Substitutions in a minibinder against an SMI1/KNR4 family protein

The target, an SMI1/KNR4 family protein from unclassified Butyrivibrio: MNVFNLINKKYKEKISLQEPLNCDDTLPKELIAILGHSNGIMEIMIHPKTGEMMEIGWIIYPYDEIKKWSSYYQNKYGLSGVVFSDDGAGNPFYLFDGKVYEYDPIDNESELIADSLEEFFRN

The starting binder, a helical minibinder of 69 residues: SEESPELRFIRRKKELAERILREGDDMVEAFEAVEEILEEGDFSPEEAEQIRRYAYRRIARYFAAKAAQ

The predicted pose of the binder on its target:
Amino acid sequence: MNVFNLINKKYKEKISLQEPLNCDDTLPKELIAILGHSNGIMEIMIHPKTGEMMEIGWIIYPYDEIKKWSSYYQNKYGLSGVVFSDDGAGNPFYLFDGKVYEYDPIDNESELIADSLEEFFRN
Amino acid sequence: SEESPELRFIRRKKELAERILREGDDMVEAFEAVEEILEEGDFSPEEAEQIRRYAYRRIARYFAAKAAQ
């Protein structure tokens, strides 16, 4: 299954795509495939009063941010996995053993969100 | 008195967004409330941008979900 197509279906025109990046890295193959279509996927909205297009957060981090935040959470919180996004408040979403988790740094807890990246974006 | 500034900021962002959604009657009012909080607060430019992005995302998703019902 192509996760990139699932993201496009779910968000439609509420995303901004970036230039593709073909990376030779040990990242999960589903993330490598997404980056090959778009190096990060930004969620956008149109301000209801001014009509301004506004960026409201990464749905998928660009490659450099995936590496940066994965290293950051490993070093600071001991989190094992690949951080590919966040909820906008500071709770990262990460892949570990093919599953998607959300880490809550305040409570130092991880919650299983989806059994795969495909399931994370299917609904 | 022991919570790191980072964790305090996460908590603050969540509290601000929840207050806005509880008090705002529509999307425009909610966005205006975000800007009032940012104008009155003592936030760095980086902090203000993070609050704005998060709050706007929360507002957009909340009202989109209501419209789909």
């Amino acid at each position: 299954m192509n996760v990139f197509n699932l993201i496009n279906k779910k968000y439609k025109e509420k995303i901004s795509l970036q230039e593709p990046l073909n990376c030779d890295d040990t990242l999960p193959k589903e993330l490598i495939a997404i980056l090959g279509h778009s190096n990060g996927i930004m969620e956008i909205m149109i301000h209801p009063k001014t009509g301004e297009m506004m960026e409201i957060g990464w749905i998928i981090y660009p490659y450099d941010e995936i590496k940066k935040w994965s290293s950051y959470y490993q070093n600071k919180y001991g989190l094992s996995g690949v951080v590919f996004s966040d909820d906008g408040a500071g709770n990262p979403f990460y892949l570990f053993d093919g599953k998607v988790y959300e880490y809550d740094p305040i409570d130092n807890e991880s919650e299983l969100i989806a059994d795969s990246l495909e399931e994370f974006f299917r609904n | 008195s022991e919570e790191s500034p980072e964790l305090r900021f996460i908590r603050r962002k969540k509290e601000l967004a929840e207050r806005i959604l509880r008090e705002g009657d529509d999307m425009v009012e909610a966005f205006e409330a975000v800007e009032e909080i940012l104008e009155e607060g003592d936030f760095s430019p980086e902090e203000a941008e993070q609050i704005r992005r998060y709050a706007y995302r929360r507002i957009a998703r909340y009202f989109a979900a209501k419209a789909a019902q």

Binder helix 1 lies against the target loops bearing Gly88 to Gly90, Pro105 and Ile106, and reaches target Tyr72, Lys76 and Tyr77 on a helix. Helix 2 covers target Met45, His47, Pro48 and Lys49. Helix 3 meets target strand residues Glu43 and Met54 to Gly57, as well as the target loop at Asp87 to Ala89.

All structures and binding outcomes here are computational estimates, and none has been measured. Each design is made from, and compared with, the parent sequence, meaning the best one so far. Residues belong to the binder unless marked as the target's.

1. Is the Tyr54→His variant worse at binding than the parent sequence? Yes, it is predicted to be far worse. Tyr54, on helix 3, rests against target Asp87, Gly88 and Ala89. Histidine gains a hydrogen bond to the backbone of target Ala89 but gives up target Asp87. Lys13 also loses its hydrogen bonds to this loop's backbone, although Lys14 gains one to target Asn91. The larger tyrosine ring probably seats the loop better.

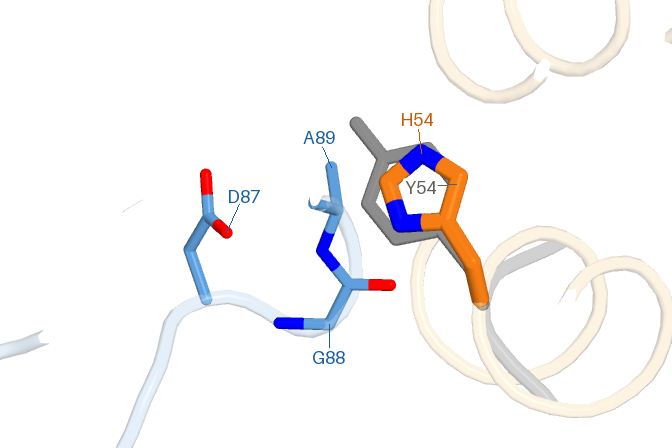
Tyr54→His beside target Asp87, Gly88 and Ala89, with the old side chain in gray, the new one in orange and target residues in blue. These views use one predicted model apiece and draw its polar contacts as dashes; the description keeps to bonds found in a majority of the models.

2. Is it true that Leu7→Val, Glu32→Asp and Arg58→Met together would impair recognition of the target? No, predicted recognition stays about steady. Valine on helix 1 keeps leucine's nonpolar contact with target Pro105 and Ile106, and aspartate on helix 2 keeps the salt bridge to target Lys49. Position 58, on helix 3, has no lasting contact with the target before or after. The parent sequence is unchanged.

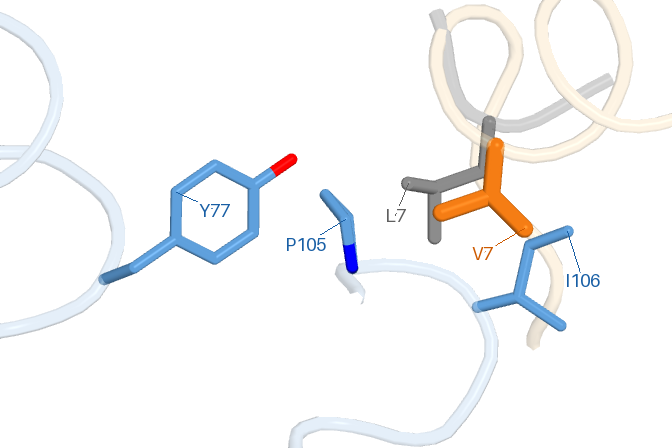
Leu7→Val with target Tyr77, Pro105 and Ile106.

3. Does Glu32→Asp alone give tighter, looser or the same binding? About the same, by prediction. The shorter acid still pairs with target Lys49, suggesting that either length suits this charge. Elsewhere, Arg53 adds a hydrogen bond to the backbone of target Glu55 and Tyr56 meets target His47, without evident benefit. The substitution is not kept.

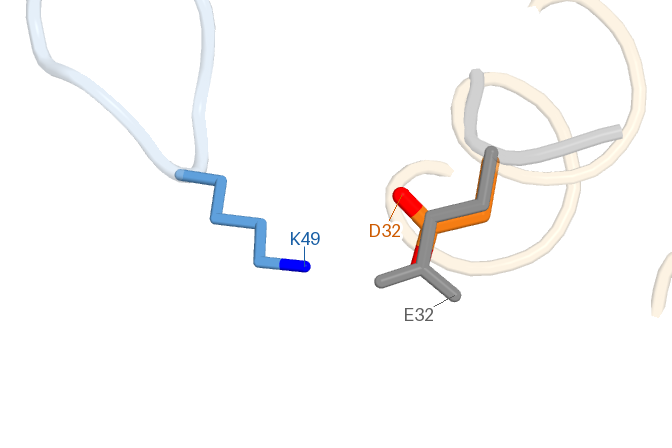
Glu32→Asp with target Lys49.

4. Does the Ile10→Asn variant bind less well than the parent sequence? Yes, its computed binding is far worse. Ile10, on helix 1, sits against target Ala89, Gly90 and Ile106, whereas asparagine retains only the alanine. A polar amide seems poorly suited to this largely nonpolar patch. Lys13 also loses its hydrogen bond to the backbone of target Ala89, while Met27 parts from target Pro48 and Phe31 from target His47.

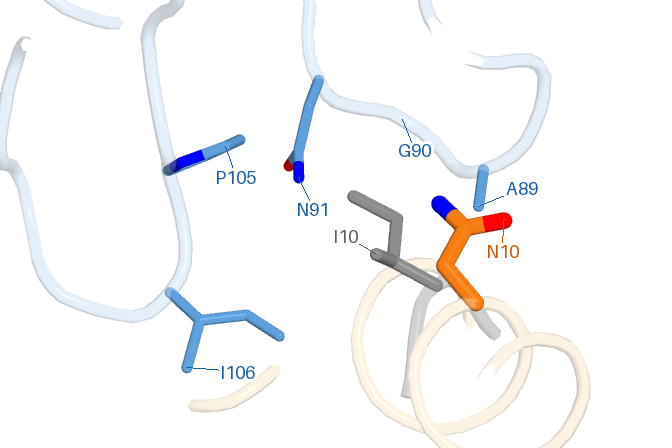
Ile10→Asn among target Ala89, Gly90, Asn91, Pro105 and Ile106.

5. Would Lys13→Trp, Arg53→Trp and Arg61→Lys impair recognition? Yes, severely, according to the prediction. In the parent sequence, Lys13 on helix 1 bonds to the backbone of target Gly88 and Ala89, while Arg53 and Arg61 on helix 3 form salt bridges with target Glu55 and Glu43, respectively. The variant cannot be placed reliably on the target, so its contacts are unknown. The bulky tryptophans may crowd the interface, but no single substitution can be blamed.

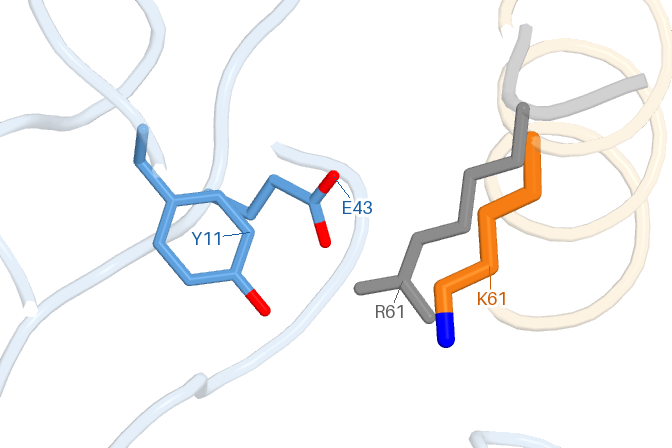
Arg61→Lys near target Tyr11 and Glu43, with the variant laid onto the earlier design's pose.

6. What is the verdict on Glu6→Asp, Lys13→Glu and Arg53→Ser: tighter, looser or the same? Much looser binding is expected. Glu6, on helix 1, ordinarily hydrogen bonds to target Tyr72 and Tyr77 and pairs with target Lys76. This design shortens that acid, reverses the charge facing the backbone of target Gly88 and Ala89, and removes the partner of target Glu55. Any of these could matter, and no dependable bound arrangement emerges to distinguish them.

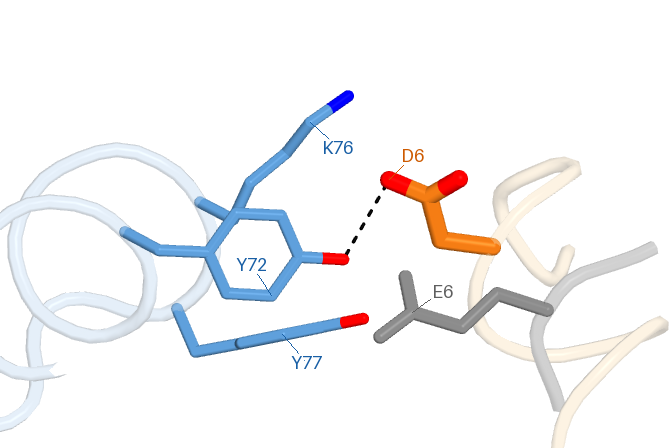
Glu6→Asp with target Tyr72, Lys76 and Tyr77.

7. Is the Glu6→Lys variant a poorer binder than the parent sequence? Yes, it is modelled as far poorer. Its position on the target is uncertain, so the explanation rests on the old contacts. Lysine cannot accept hydrogen bonds from target Tyr72 and Tyr77 as glutamate can, and it would bring a like charge toward target Lys76. This site appears to favor an acid.

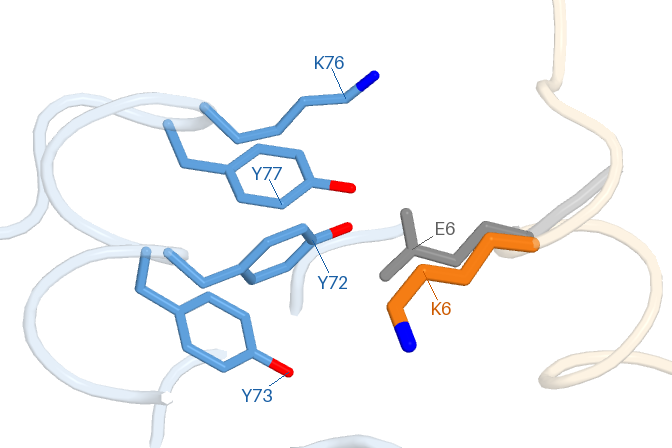
Glu6→Lys with target Tyr72, Tyr73, Lys76 and Tyr77.

8. Is it true that Glu32→Gly, Arg53→Gln and Tyr54→Met would impair recognition? True, predicted recognition falls sharply. The salt bridges to target Lys49 and Glu55 disappear, Gln53 only grazes target Ile56, and Met54 keeps target Gly88 and Ala89 but loses target Asp87. Ile10 slips off target Ala89, and Lys13 loses its hydrogen bonds to the loop. New contacts from Lys14 to target Asn91, Asp104 and Ile106 do not compensate, and each substitution's share is unresolved.

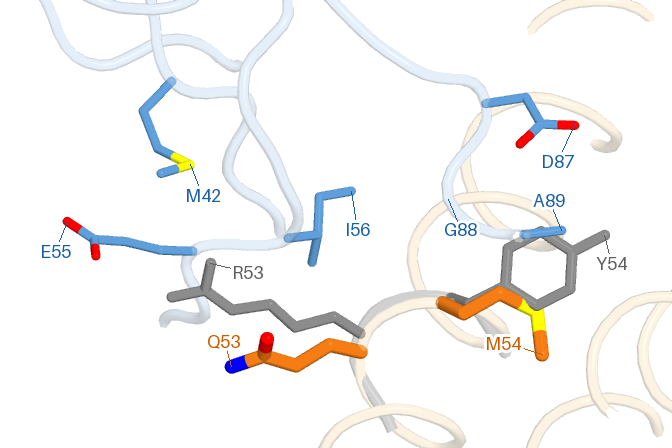
Tyr54→Met and Arg53→Gln with target Glu55, Ile56, Asp87, Gly88 and Ala89.

9. Is binding tighter, looser or the same with Arg11→Ala? It is computed to be about the same. Arg11, on helix 1, leans on target Ile106, which alanine scarcely reaches, and Lys13 loses its hydrogen bond to the backbone of target Gly88. Neither contact appears essential in this setting. The starting binder remains the parent sequence.

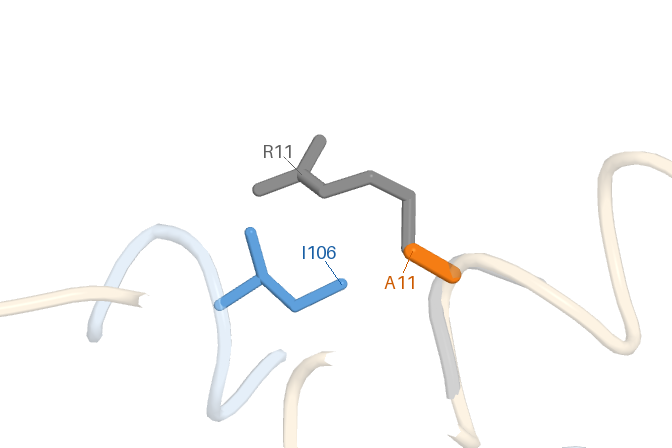
Arg11→Ala with target Ile106.

10. Is a design with Leu7→Val, Arg53→Met and Ala60→Ser worse at binding? No, it is predicted to be better, and it becomes the parent sequence. Val7 keeps target Pro105 and Ile106, and Ser60 on helix 3 touches target Met45 as alanine does. Met53 gives up the salt bridge to target Glu55 but stays against target Ile56, a plausible partner for a flexible nonpolar chain. Lys14 gains a salt bridge to target Asp87 and a hydrogen bond to target Asn91, while Lys13 loses its bond to target Gly88. The gain cannot be assigned to any one substitution.

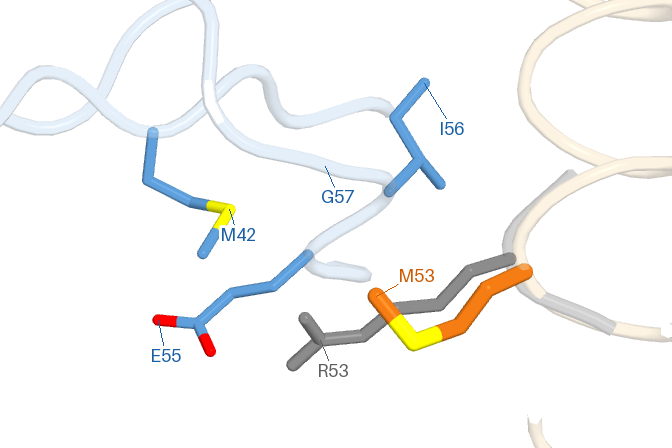
Arg53→Met with target Met42, Glu55, Ile56 and Gly57.

11. Would Ile10→Val, Tyr56→Phe and Arg61→Asn harm recognition? Yes, a large loss is predicted. In this parent sequence Ile10 also reaches target Pro105, which the smaller valine misses. Phe56 on helix 3 preserves the contact with target Met54, but neutral Asn61 only brushes target Glu43, without a salt bridge. Glu6 loses its hydrogen bonds to target Tyr72 and Tyr77, and Lys14 its pairing with target Asp87. Reduced packing and lost polar links may both contribute.

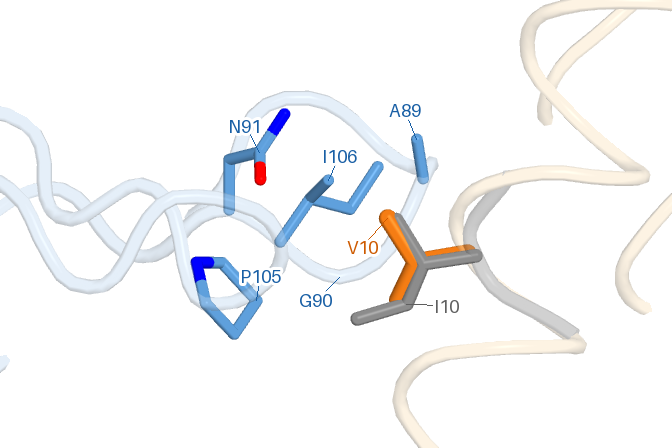
Ile10→Val among target Ala89, Gly90, Asn91, Pro105 and Ile106.

12. Do Ile10→Met, Arg11→Leu and Phe31→Leu tighten binding, loosen it or leave it the same? They loosen it in the model. Each new side chain keeps its predecessor's partners, including target Ile106 for positions 10 and 11 and target Met45, His47 and Pro48 for position 31. However, Glu6 loses its hydrogen bonds to the target tyrosines and Val7 leaves target Pro105, though Lys13 regains its bond to target Gly88. Helix 1 may sit differently, but this design does not show which substitution is responsible.

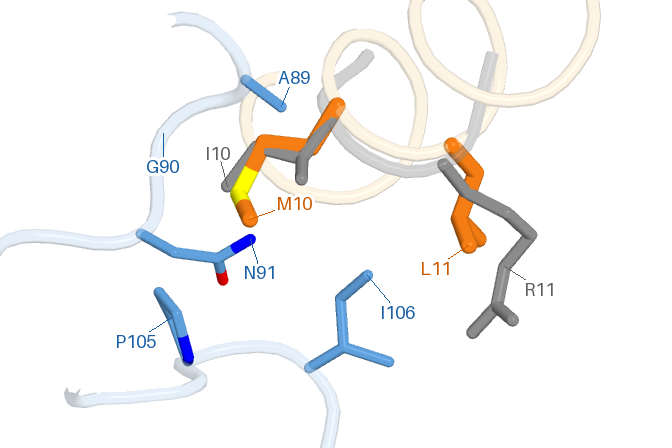
Ile10→Met and Arg11→Leu with target Ala89, Gly90, Pro105 and Ile106.

13. Is the Arg11→Val variant worse at binding than the parent sequence? Yes, it is expected to be worse. Valine touches target Ile106 as arginine does, Lys14 loses its hydrogen bond to target Asn91, and Phe31 gains contact with target Met54. These changes offer no clear explanation. One possibility is that valine, branched close to the backbone, suits the helix less well than arginine or alanine.

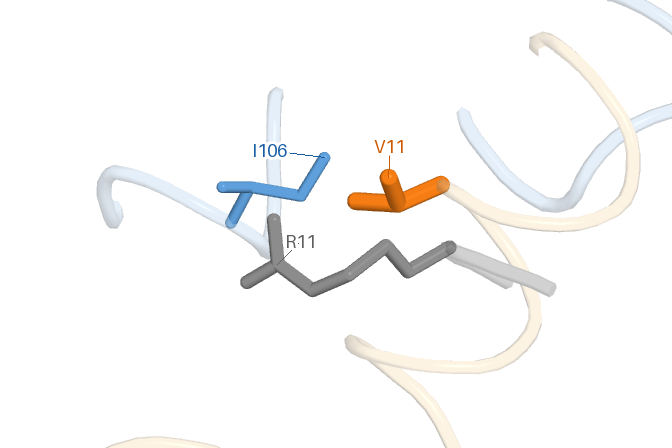
Arg11→Val with target Ile106.

14. Is it true that Phe31→Leu alone would impair recognition? Not true; predicted recognition improves, and Leu31 joins the parent sequence. Like phenylalanine, leucine on helix 2 nestles against target Met45, His47 and Pro48. The smaller nonpolar side chain may fit more comfortably, although the contacts do not establish why. Lys14 loses its links to target Asp87 and Asn91, so these seem dispensable. The result also suggests that the loss in design 12 involves its other substitutions.

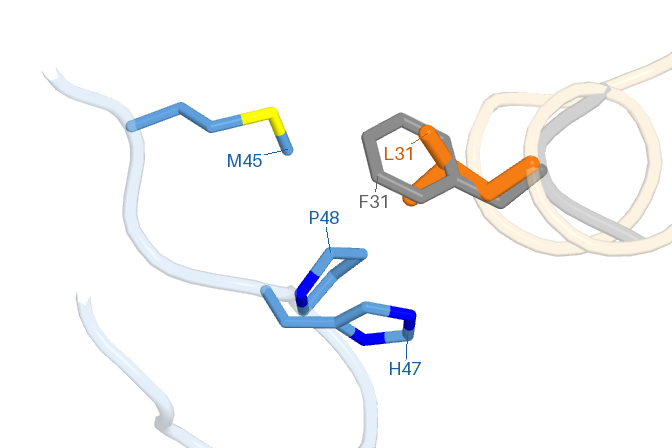
Phe31→Leu with target Met45, His47 and Pro48.

15. What is the verdict on Glu49→Lys: tighter, looser or the same? Modelled binding is about the same. Neither side chain at this helix 3 position makes a sustained contact with the target, which probably explains why reversing the charge matters so little. The substitution is not carried forward.

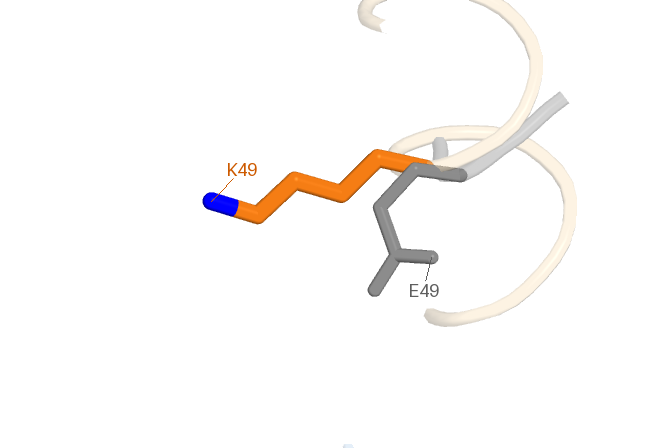
Glu49→Lys, with no target residue near enough to be drawn.

16. Does the Arg11→Tyr variant bind less well than the parent sequence? Yes, its predicted binding is worse. Tyrosine maintains contact with target Ile106, but Glu6 no longer rests against target Tyr77, and Tyr54 leaves target Asp87, which pairs with Lys14 instead. Since alanine is tolerated in design 9, the cost may come from accommodating the ring more than from losing arginine.

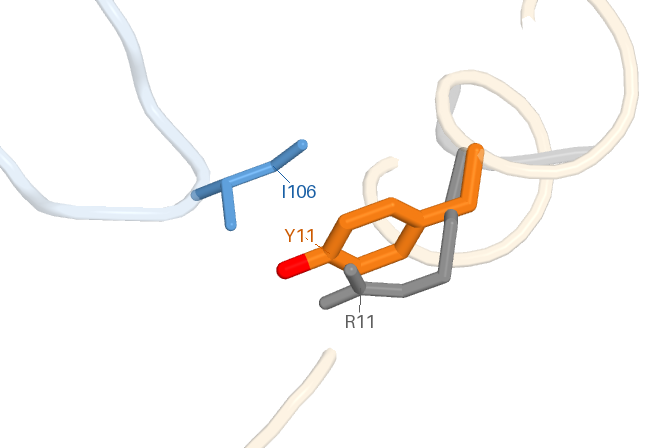
Arg11→Tyr with target Ile106.

17. Would Val7→Arg impair recognition of the target? Yes, computed recognition declines. Arginine retains contact with target Pro105 and Ile106 and adds a hydrogen bond to the proline's backbone. Lys14 gains a salt bridge to target Asp87, while Glu6 loses its packing against target Tyr77. Despite the added polar links, this nonpolar patch seems to prefer valine or leucine to a long charged chain.

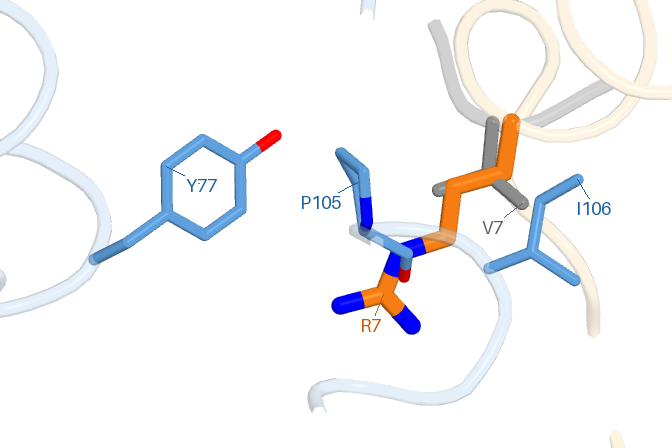
Val7→Arg with target Tyr77, Pro105 and Ile106.

18. Does Tyr54→Lys give tighter, looser or the same binding? Far looser, by prediction. The substitution removes the ring that covers target Asp87, Gly88 and Ala89, and the variant has no trustworthy placement from which to read new contacts. Lysine could in principle pair with the aspartate, but this result, like those with histidine and methionine, is consistent with a need for a broad aromatic surface.

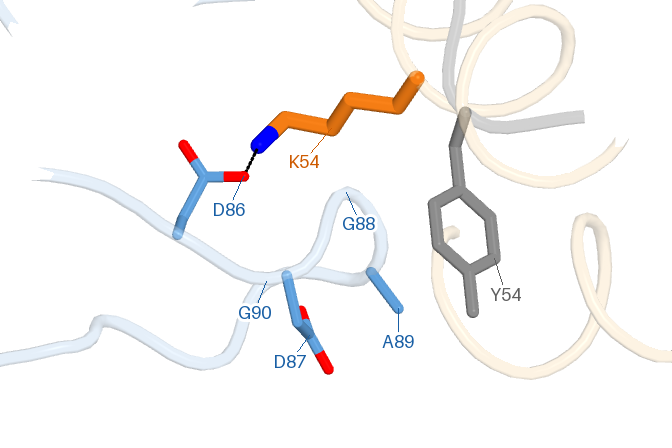
Tyr54→Lys with target Asp86, Asp87, Gly88, Ala89 and Gly90.

The best predicted binder overall is design 14, which carries Leu7→Val, Phe31→Leu, Arg53→Met and Ala60→Ser and has a confidently modelled interface: SEESPEVRFIRRKKELAERILREGDDMVEALEAVEEILEEGDFSPEEAEQIRMYAYRRISRYFAAKAAQ

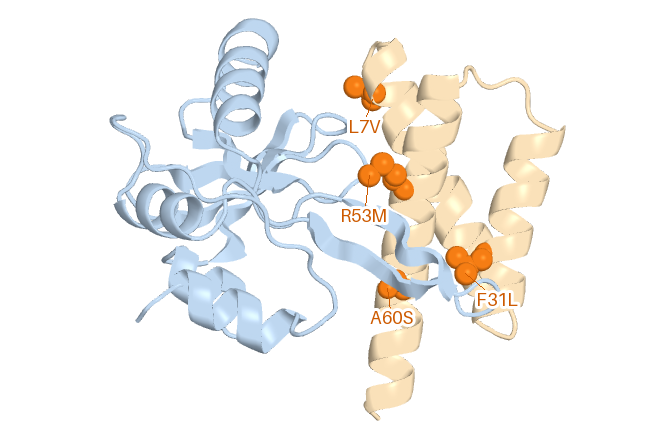
The whole final complex, with the target in pale blue, the binder in pale orange and side chains that differ from the start as orange spheres.

What does this target want from a binder? The predictions most clearly favor glutamate at position 6 for target Tyr72, Lys76 and Tyr77, isoleucine at 10 between target Ala89 and Ile106, and tyrosine at 54 across target Asp87 to Ala89. They also favor modest nonpolar side chains at 7 and 31, with leucine preferred to phenylalanine at 31. Met53 against target Ile56 and Ser60 against target Met45 are supported only as a group with Val7.

The favored model also keeps an acid at 32 for target Lys49, Lys13 at the backbone of target Ala89, and Arg57 and Arg61 paired with target Glu43. Arg57 additionally bonds to the backbone of target Ile56, Gly57, Trp58 and Asp86, though no design tests it. The predictions argue against lysine at 6, arginine at 7, asparagine at 10, valine or tyrosine at 11, and histidine or lysine at 54, even where the substitution adds a hydrogen bond.